Client: Which surface of the target does the binder cover?

Consultant: A largely hydrophobic one on a DUF4390 domain-containing protein from Xanthomonadales, formed mainly by a helix near the N-terminus and a helical stretch near the C-terminus.

Client: The target is: MPCWRVASTLAMAALLGGCGLGETPERAEILVVRRAASDSLEITQQLRFSEHMRETLDNGIPLRLAYRIDWCDRRRGEGQVIELRYSPLSRDYRMRRLADGEDRRFSRSSALFAALDRVRLPVKGDIPDCGGQISVALDLTSLPTPLRFPAFLEPSQWRLVSPEHAWSAAQP

The starting two-helix minibinder, 71 residues long, is: NSELSEEELEEFKEEFFEQLKEYYKDAAKEFLKFLKESDLSEEEIKEDIEFAKQYLKDKREELFEQFLAQQ

In silico complex, binder last:
Amino acid sequence: MPCWRVASTLAMAALLGGCGLGETPERAEILVVRRAASDSLEITQQLRFSEHMRETLDNGIPLRLAYRIDWCDRRRGEGQVIELRYSPLSRDYRMRRLADGEDRRFSRSSALFAALDRVRLPVKGDIPDCGGQISVALDLTSLPTPLRFPAFLEPSQWRLVSPEHAWSAAQP
Amino acid sequence: NSELSEEELEEFKEEFFEQLKEYYKDAAKEFLKFLKESDLSEEEIKEDIEFAKQYLKDKREELFEQFLAQQ
Repeated sequence: MPCWRVASTLAMAALLGGCGLGETPERAEILVVRRAASDSLEITQQLRFSEHMRETLDNGIPLRLAYRIDWCDRRRGEGQVIELRYSPLSRDYRMRRLADGEDRRFSRSSALFAALDRVRLPVKGDIPDCGGQISVALDLTSLPTPLRFPAFLEPSQWRLVSPEHAWSAAQP
Repeated sequence: NSELSEEELEEFKEEFFEQLKEYYKDAAKEFLKFLKESDLSEEEIKEDIEFAKQYLKDKREELFEQFLAQQ
């Protein structure tokens, strides 16, 4: 057996950034959903941003988290977006809810990421007692053109997608 | 290190690129599906496809050079 074929196979696997044994890490999970008010949800979640995502944020490129909400009592769901951004001029991080424009500022990225452990999403209409399903994902359409295709070559660095989380509004 | 002729080196390079094609095939398919399902404009889709073609061309050359450096 030629030695270069074995060495070539191992070297190619290392170059492609994917060990054949490695899997794309779990980067998002919704843990708890509760009704915070008649028209808002509170989401407790774990989000694990990769080094590439953090570098992109630090370079001033916004990252958008898209929430998809499917209600148990109707076919039409709704979407919500939280945008993360670093402002180099003011040297702060910002978390913006696109639905109402709420804007929170943080002096350090660690504070921004800690705040993401629990967020509020305004929703339309009354929240049904039966609840629904919700998921969150990093919105790749919001990335600039030079980053979109490369993200598909490195899903271990760019895939941030939660499983669907079923929930019901617990009795108060 | 034994020296390879230019012809032998080009033959290695072509074989290396054939192996990369299979690796990138699934990513390219997922990317095209993403573009079809997106709300991006036709002009943005065209720009993304053209960028992806050039990116793959440049990336495979970069990976080949890195592969040689590991030998």

Consultant: The binder meets M12, L15 and L16 on the first target segment, and L140 through L153 on the second. All structures and outcomes here are model predictions, untested by experiment.

Client: If the first trial gives the binder F34Y and E47F, which way does binding move?

Consultant: Downward, the prediction says. Binder Y34 adds a hydrogen bond to the target's L140 backbone but loses R148, while F47 leans on T145, which E47 only grazed. Binder F51 and Y55 also lose target P150 and L153, respectively. Neither substitution can be blamed alone, and the starting design remains the current lead.

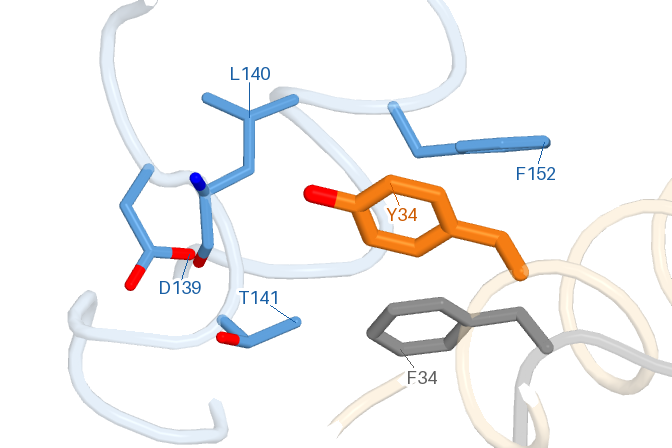
F34Y near target L140, T141 and F152, the old binder overlaid on the new pose, with the old side chain gray, the new orange and target residues blue. Only one of the repeated predictions is pictured each time, with dashes for its possible hydrogen bonds; the text follows the consensus of the predictions, so the two can differ.

Client: Does a variant with D48E, L63F and F67R gain or lose affinity?

Consultant: It loses a great deal of predicted affinity and is dropped. No reliable bound arrangement emerges. Binder D48 had a hydrogen bond to target T145 and a salt bridge to R148, L63 skimmed L15 and L16, and F67 lay against S8, A11 and L15. Charge may suit that last patch poorly, but the effects cannot be separated.

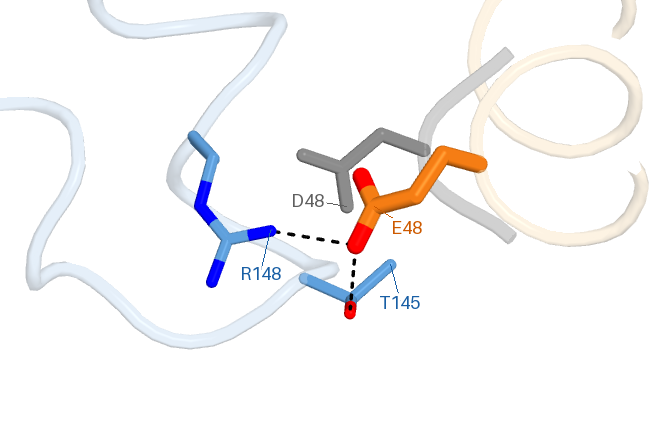
D48E with target T145 and R148.

Client: Does A28L hurt or help?

Consultant: It helps predicted binding and becomes the current lead. Alanine on the binder's first helix scarcely reached target F149, whereas leucine rests against the ring. The larger hydrophobic side chain probably fills spare room.

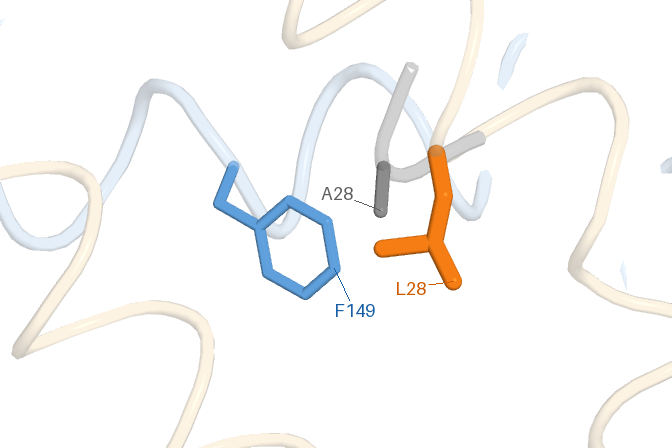
A28L with target F149.

Client: Should I expect A52N to boost binding?

Consultant: No, expect a steep decline, so A52 stays. This alanine on the binder's second helix touches target F149, and with asparagine the complex cannot be modelled with confidence. A larger, polar group probably fits badly against the ring.

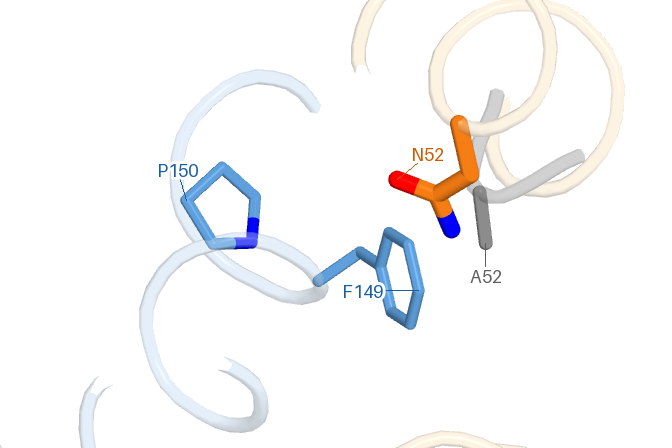
A52N with target F149 and P150.

Client: Suppose the current lead acquires F16Y, F31Q and F51N. Where does binding go?

Consultant: Sharply downward, most likely, so we discard them. Binder F16 covered target M12, F31 covered R148, F149 and F152, and F51 covered T145, P146 and P150. The variant finds no dependable placement. Making these hydrophobic contacts more polar plausibly hurts, though no single culprit is established.

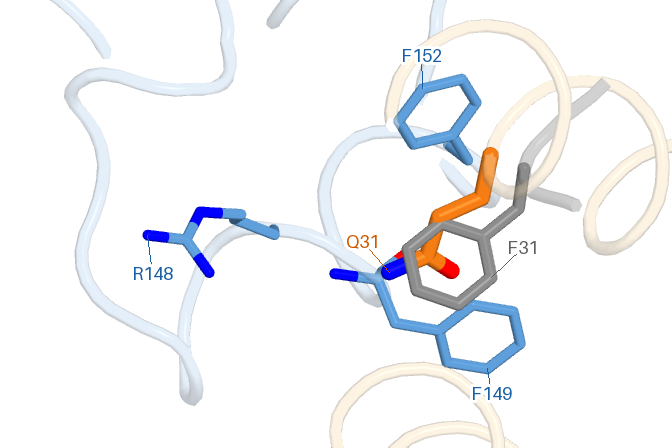
F31Q with target R148, F149 and F152, the variant overlaid on the earlier design's pose.

Client: Is affinity gained or lost with Q19R and F34R?

Consultant: Much is lost in the prediction, and the current lead stands. Binder R19 preserves glutamine's hydrogen bond to target T9 and its contact with M12. R34 keeps F152 but gives up L140, T141 and R148. That makes position 34 the likelier cause, perhaps because a flexible, charged chain replaces a broad ring.

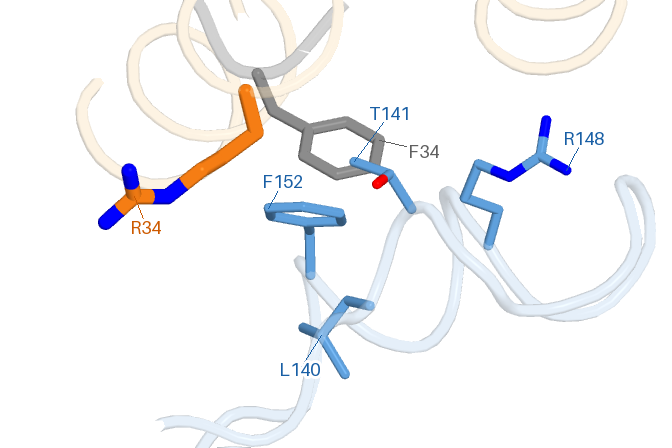
F34R with target L140, T141, R148 and F152.

Client: Do L20F and A27M help or hurt?

Consultant: Neither, as modelled, so they are not kept. Binder F20 touches target M12 as well as L16, and M27 settles against F152 and L153, which alanine hardly reached. Binder F34 loses R148, however, and the added contacts bring no net benefit.

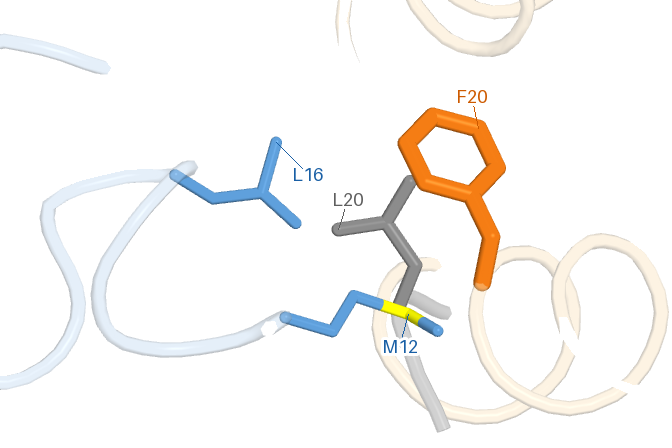
L20F with target M12 and L16.

Client: Should I expect a boost from A27K, F51Y and F67Y?

Consultant: Yes, a boost is predicted, and all three enter the current lead. Binder K27 reaches target L153, presumably through its hydrocarbon stem. Y51 retains T145 and P146 but loses P150, and Y67 shifts from S8 and A11 to A7 and L15. With contacts both gained and lost, the source of the improvement is unclear.

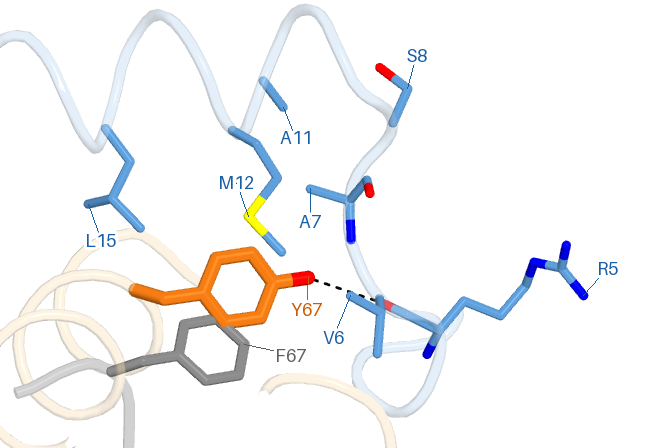
F67Y with target A7, S8, A11 and L15.

Client: If we introduce Y23V and F34W, which way does binding move?

Consultant: Probably nowhere, and the current lead is unchanged. The smaller binder V23 keeps target L16 but loses M12. W34 touches L140, T141 and F152 just as phenylalanine did, suggesting room for a larger ring without an evident reward.

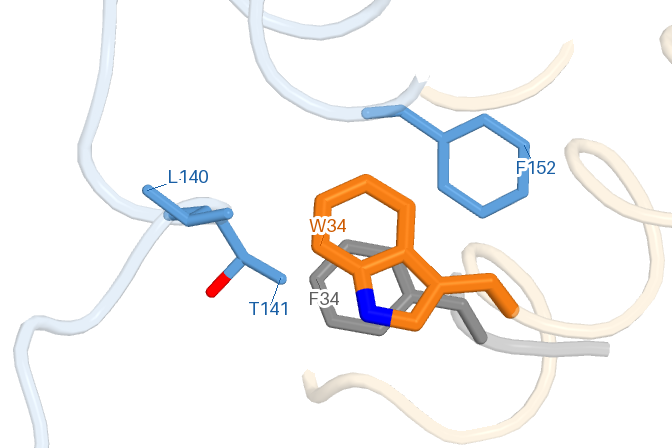
F34W with target L140, T141 and F152.

Client: Does the D48N variant gain or lose affinity?

Consultant: Neither; predicted affinity is about level, so D48 stays for this round. Binder N48 replaces the salt bridge to target R148 with a hydrogen bond, and touches T145 without hydrogen bonding to it. The negative charge seems dispensable.

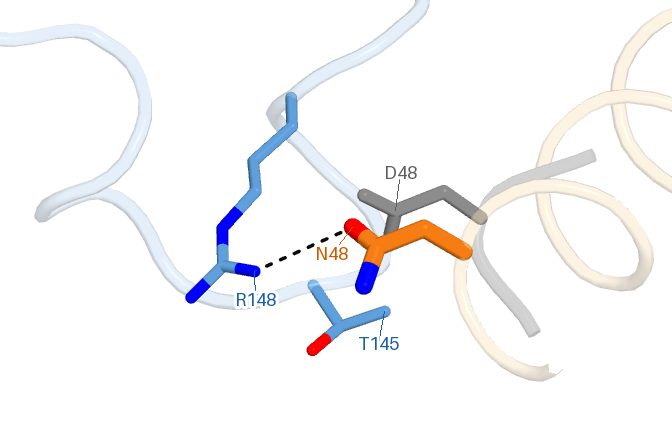
D48N with target T145 and R148.

Client: Do F34Y and Y67I hurt or help?

Consultant: Neither, by prediction, and we leave them out. Binder Y34 again bonds to the target's L140 backbone, this time losing T141. I67 keeps L15 and trades A7 for A11, while binder E15 gains a salt bridge to target R5. Neither pairing with Y34 shows a payoff from its hydroxyl.

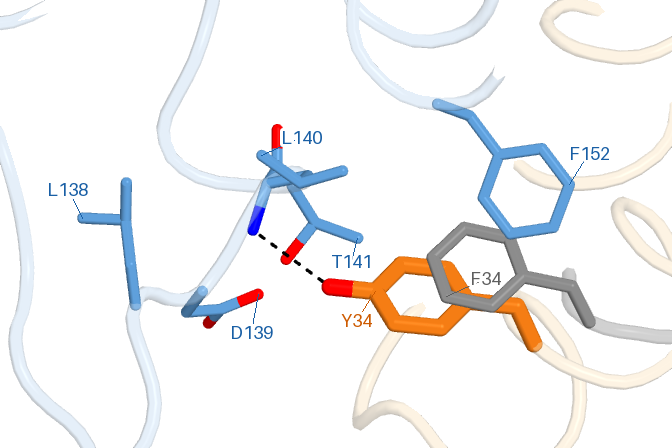
F34Y with target L140, T141 and F152.

Client: Should I expect L40F to strengthen binding?

Consultant: No, expect essentially no change, so L40 remains. In the loop between the binder's helices, phenylalanine keeps leucine's contact with target T141 and adds R148, apparently without enough benefit to matter.

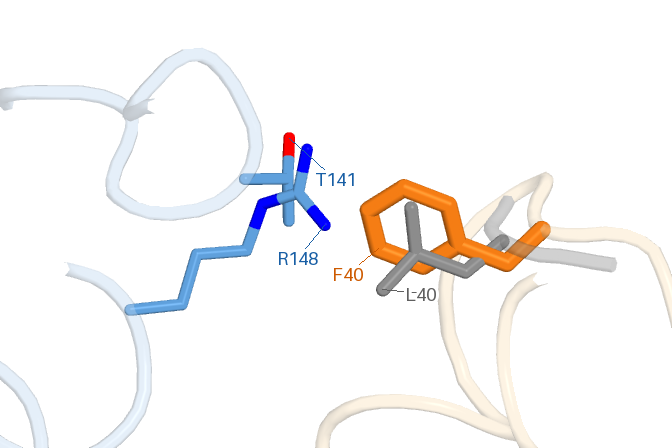
L40F with target T141 and R148.

Client: And if the current lead takes L40F together with Y67F?

Consultant: Binding most likely stays flat, and neither is adopted. Binder F40 again touches target T141 and R148, while F67 returns from A7 and L15 to S8 and A11. This hints that the hydroxyl at 67 mattered little in the earlier gain.

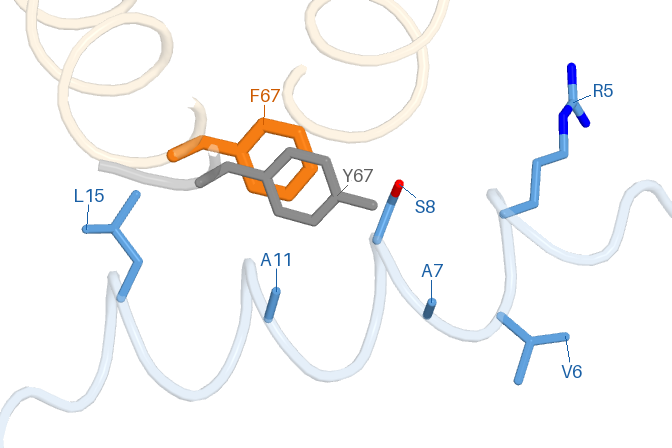
Y67F with target A7, S8, A11 and L15.

Client: Do D48S and L56I gain or lose affinity?

Consultant: They gain predicted affinity, and both join the current lead. Binder S48 hydrogen bonds to target R148, giving up the salt bridge and the bond to T145. I56 touches F149, as leucine did. Binder K27 now also reaches F149, and E47 meets T145. The interface may settle more snugly, but neither substitution can take sole credit.

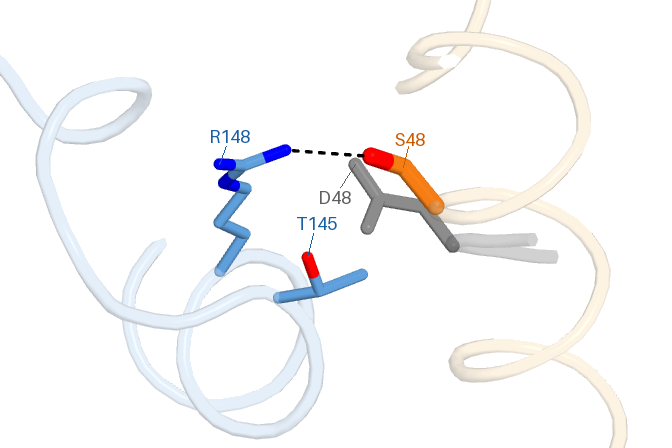
D48S with target T145 and R148.

Client: Do L4H, F31Q and E47V help or hurt?

Consultant: They badly hurt predicted binding and are rejected. No trustworthy complex emerges. Binder L4 had no lasting target contact, E47 touched T145, and F31 spanned R148, F149 and F152. Both trials containing F31Q fare this way, which points to the lost ring, although it never changes alone.

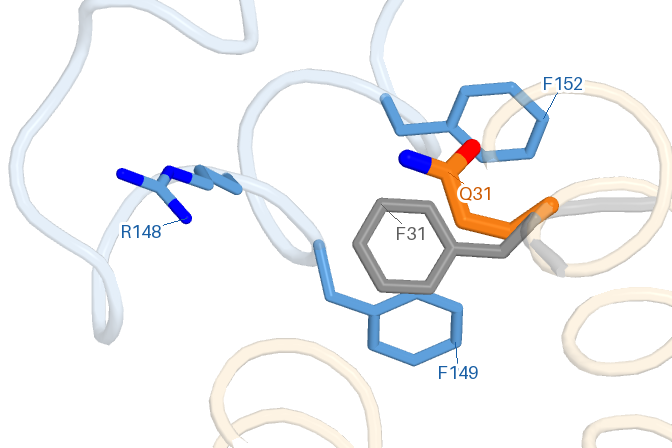
F31Q with target R148, F149 and F152, the variant superimposed on the earlier design's pose.

Client: Which design is best overall?

Consultant: The one carrying A27K, A28L, D48S, F51Y, L56I and F67Y. It is predicted to bind far better than the start, with a confidently modelled interface: NSELSEEELEEFKEEFFEQLKEYYKDKLKEFLKFLKESDLSEEEIKESIEYAKQYIKDKREELFEQYLAQQ

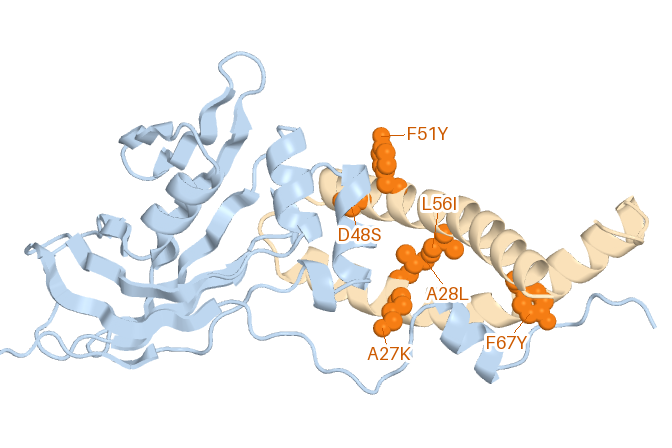
The final complex, target pale blue and binder pale orange, with side chains that differ from the start as orange spheres.

Client: What does this target want from a binder?

Consultant: The predictions favor close hydrophobic cover of target F149, supplied by binder L28, F31, A52, Y55 and I56. Leucine at 28 is the one gain traced to a single substitution. They also favor aromatic rings at binder 31, 34 and 51, facing the target's L140 to F152 stretch, and a small neutral hydrogen-bonding residue at 48, at least alongside I56.

On the other segment, binder F16, L20 and Y23 cover target M12, L15 and L16, while position 67 tolerates tyrosine, phenylalanine or isoleucine. Extra bulk at binder 20, 34 or 40 shows no predicted reward. Avoid asparagine at 52 and, on less direct evidence, glutamine at 31 and arginine at 34 or 67.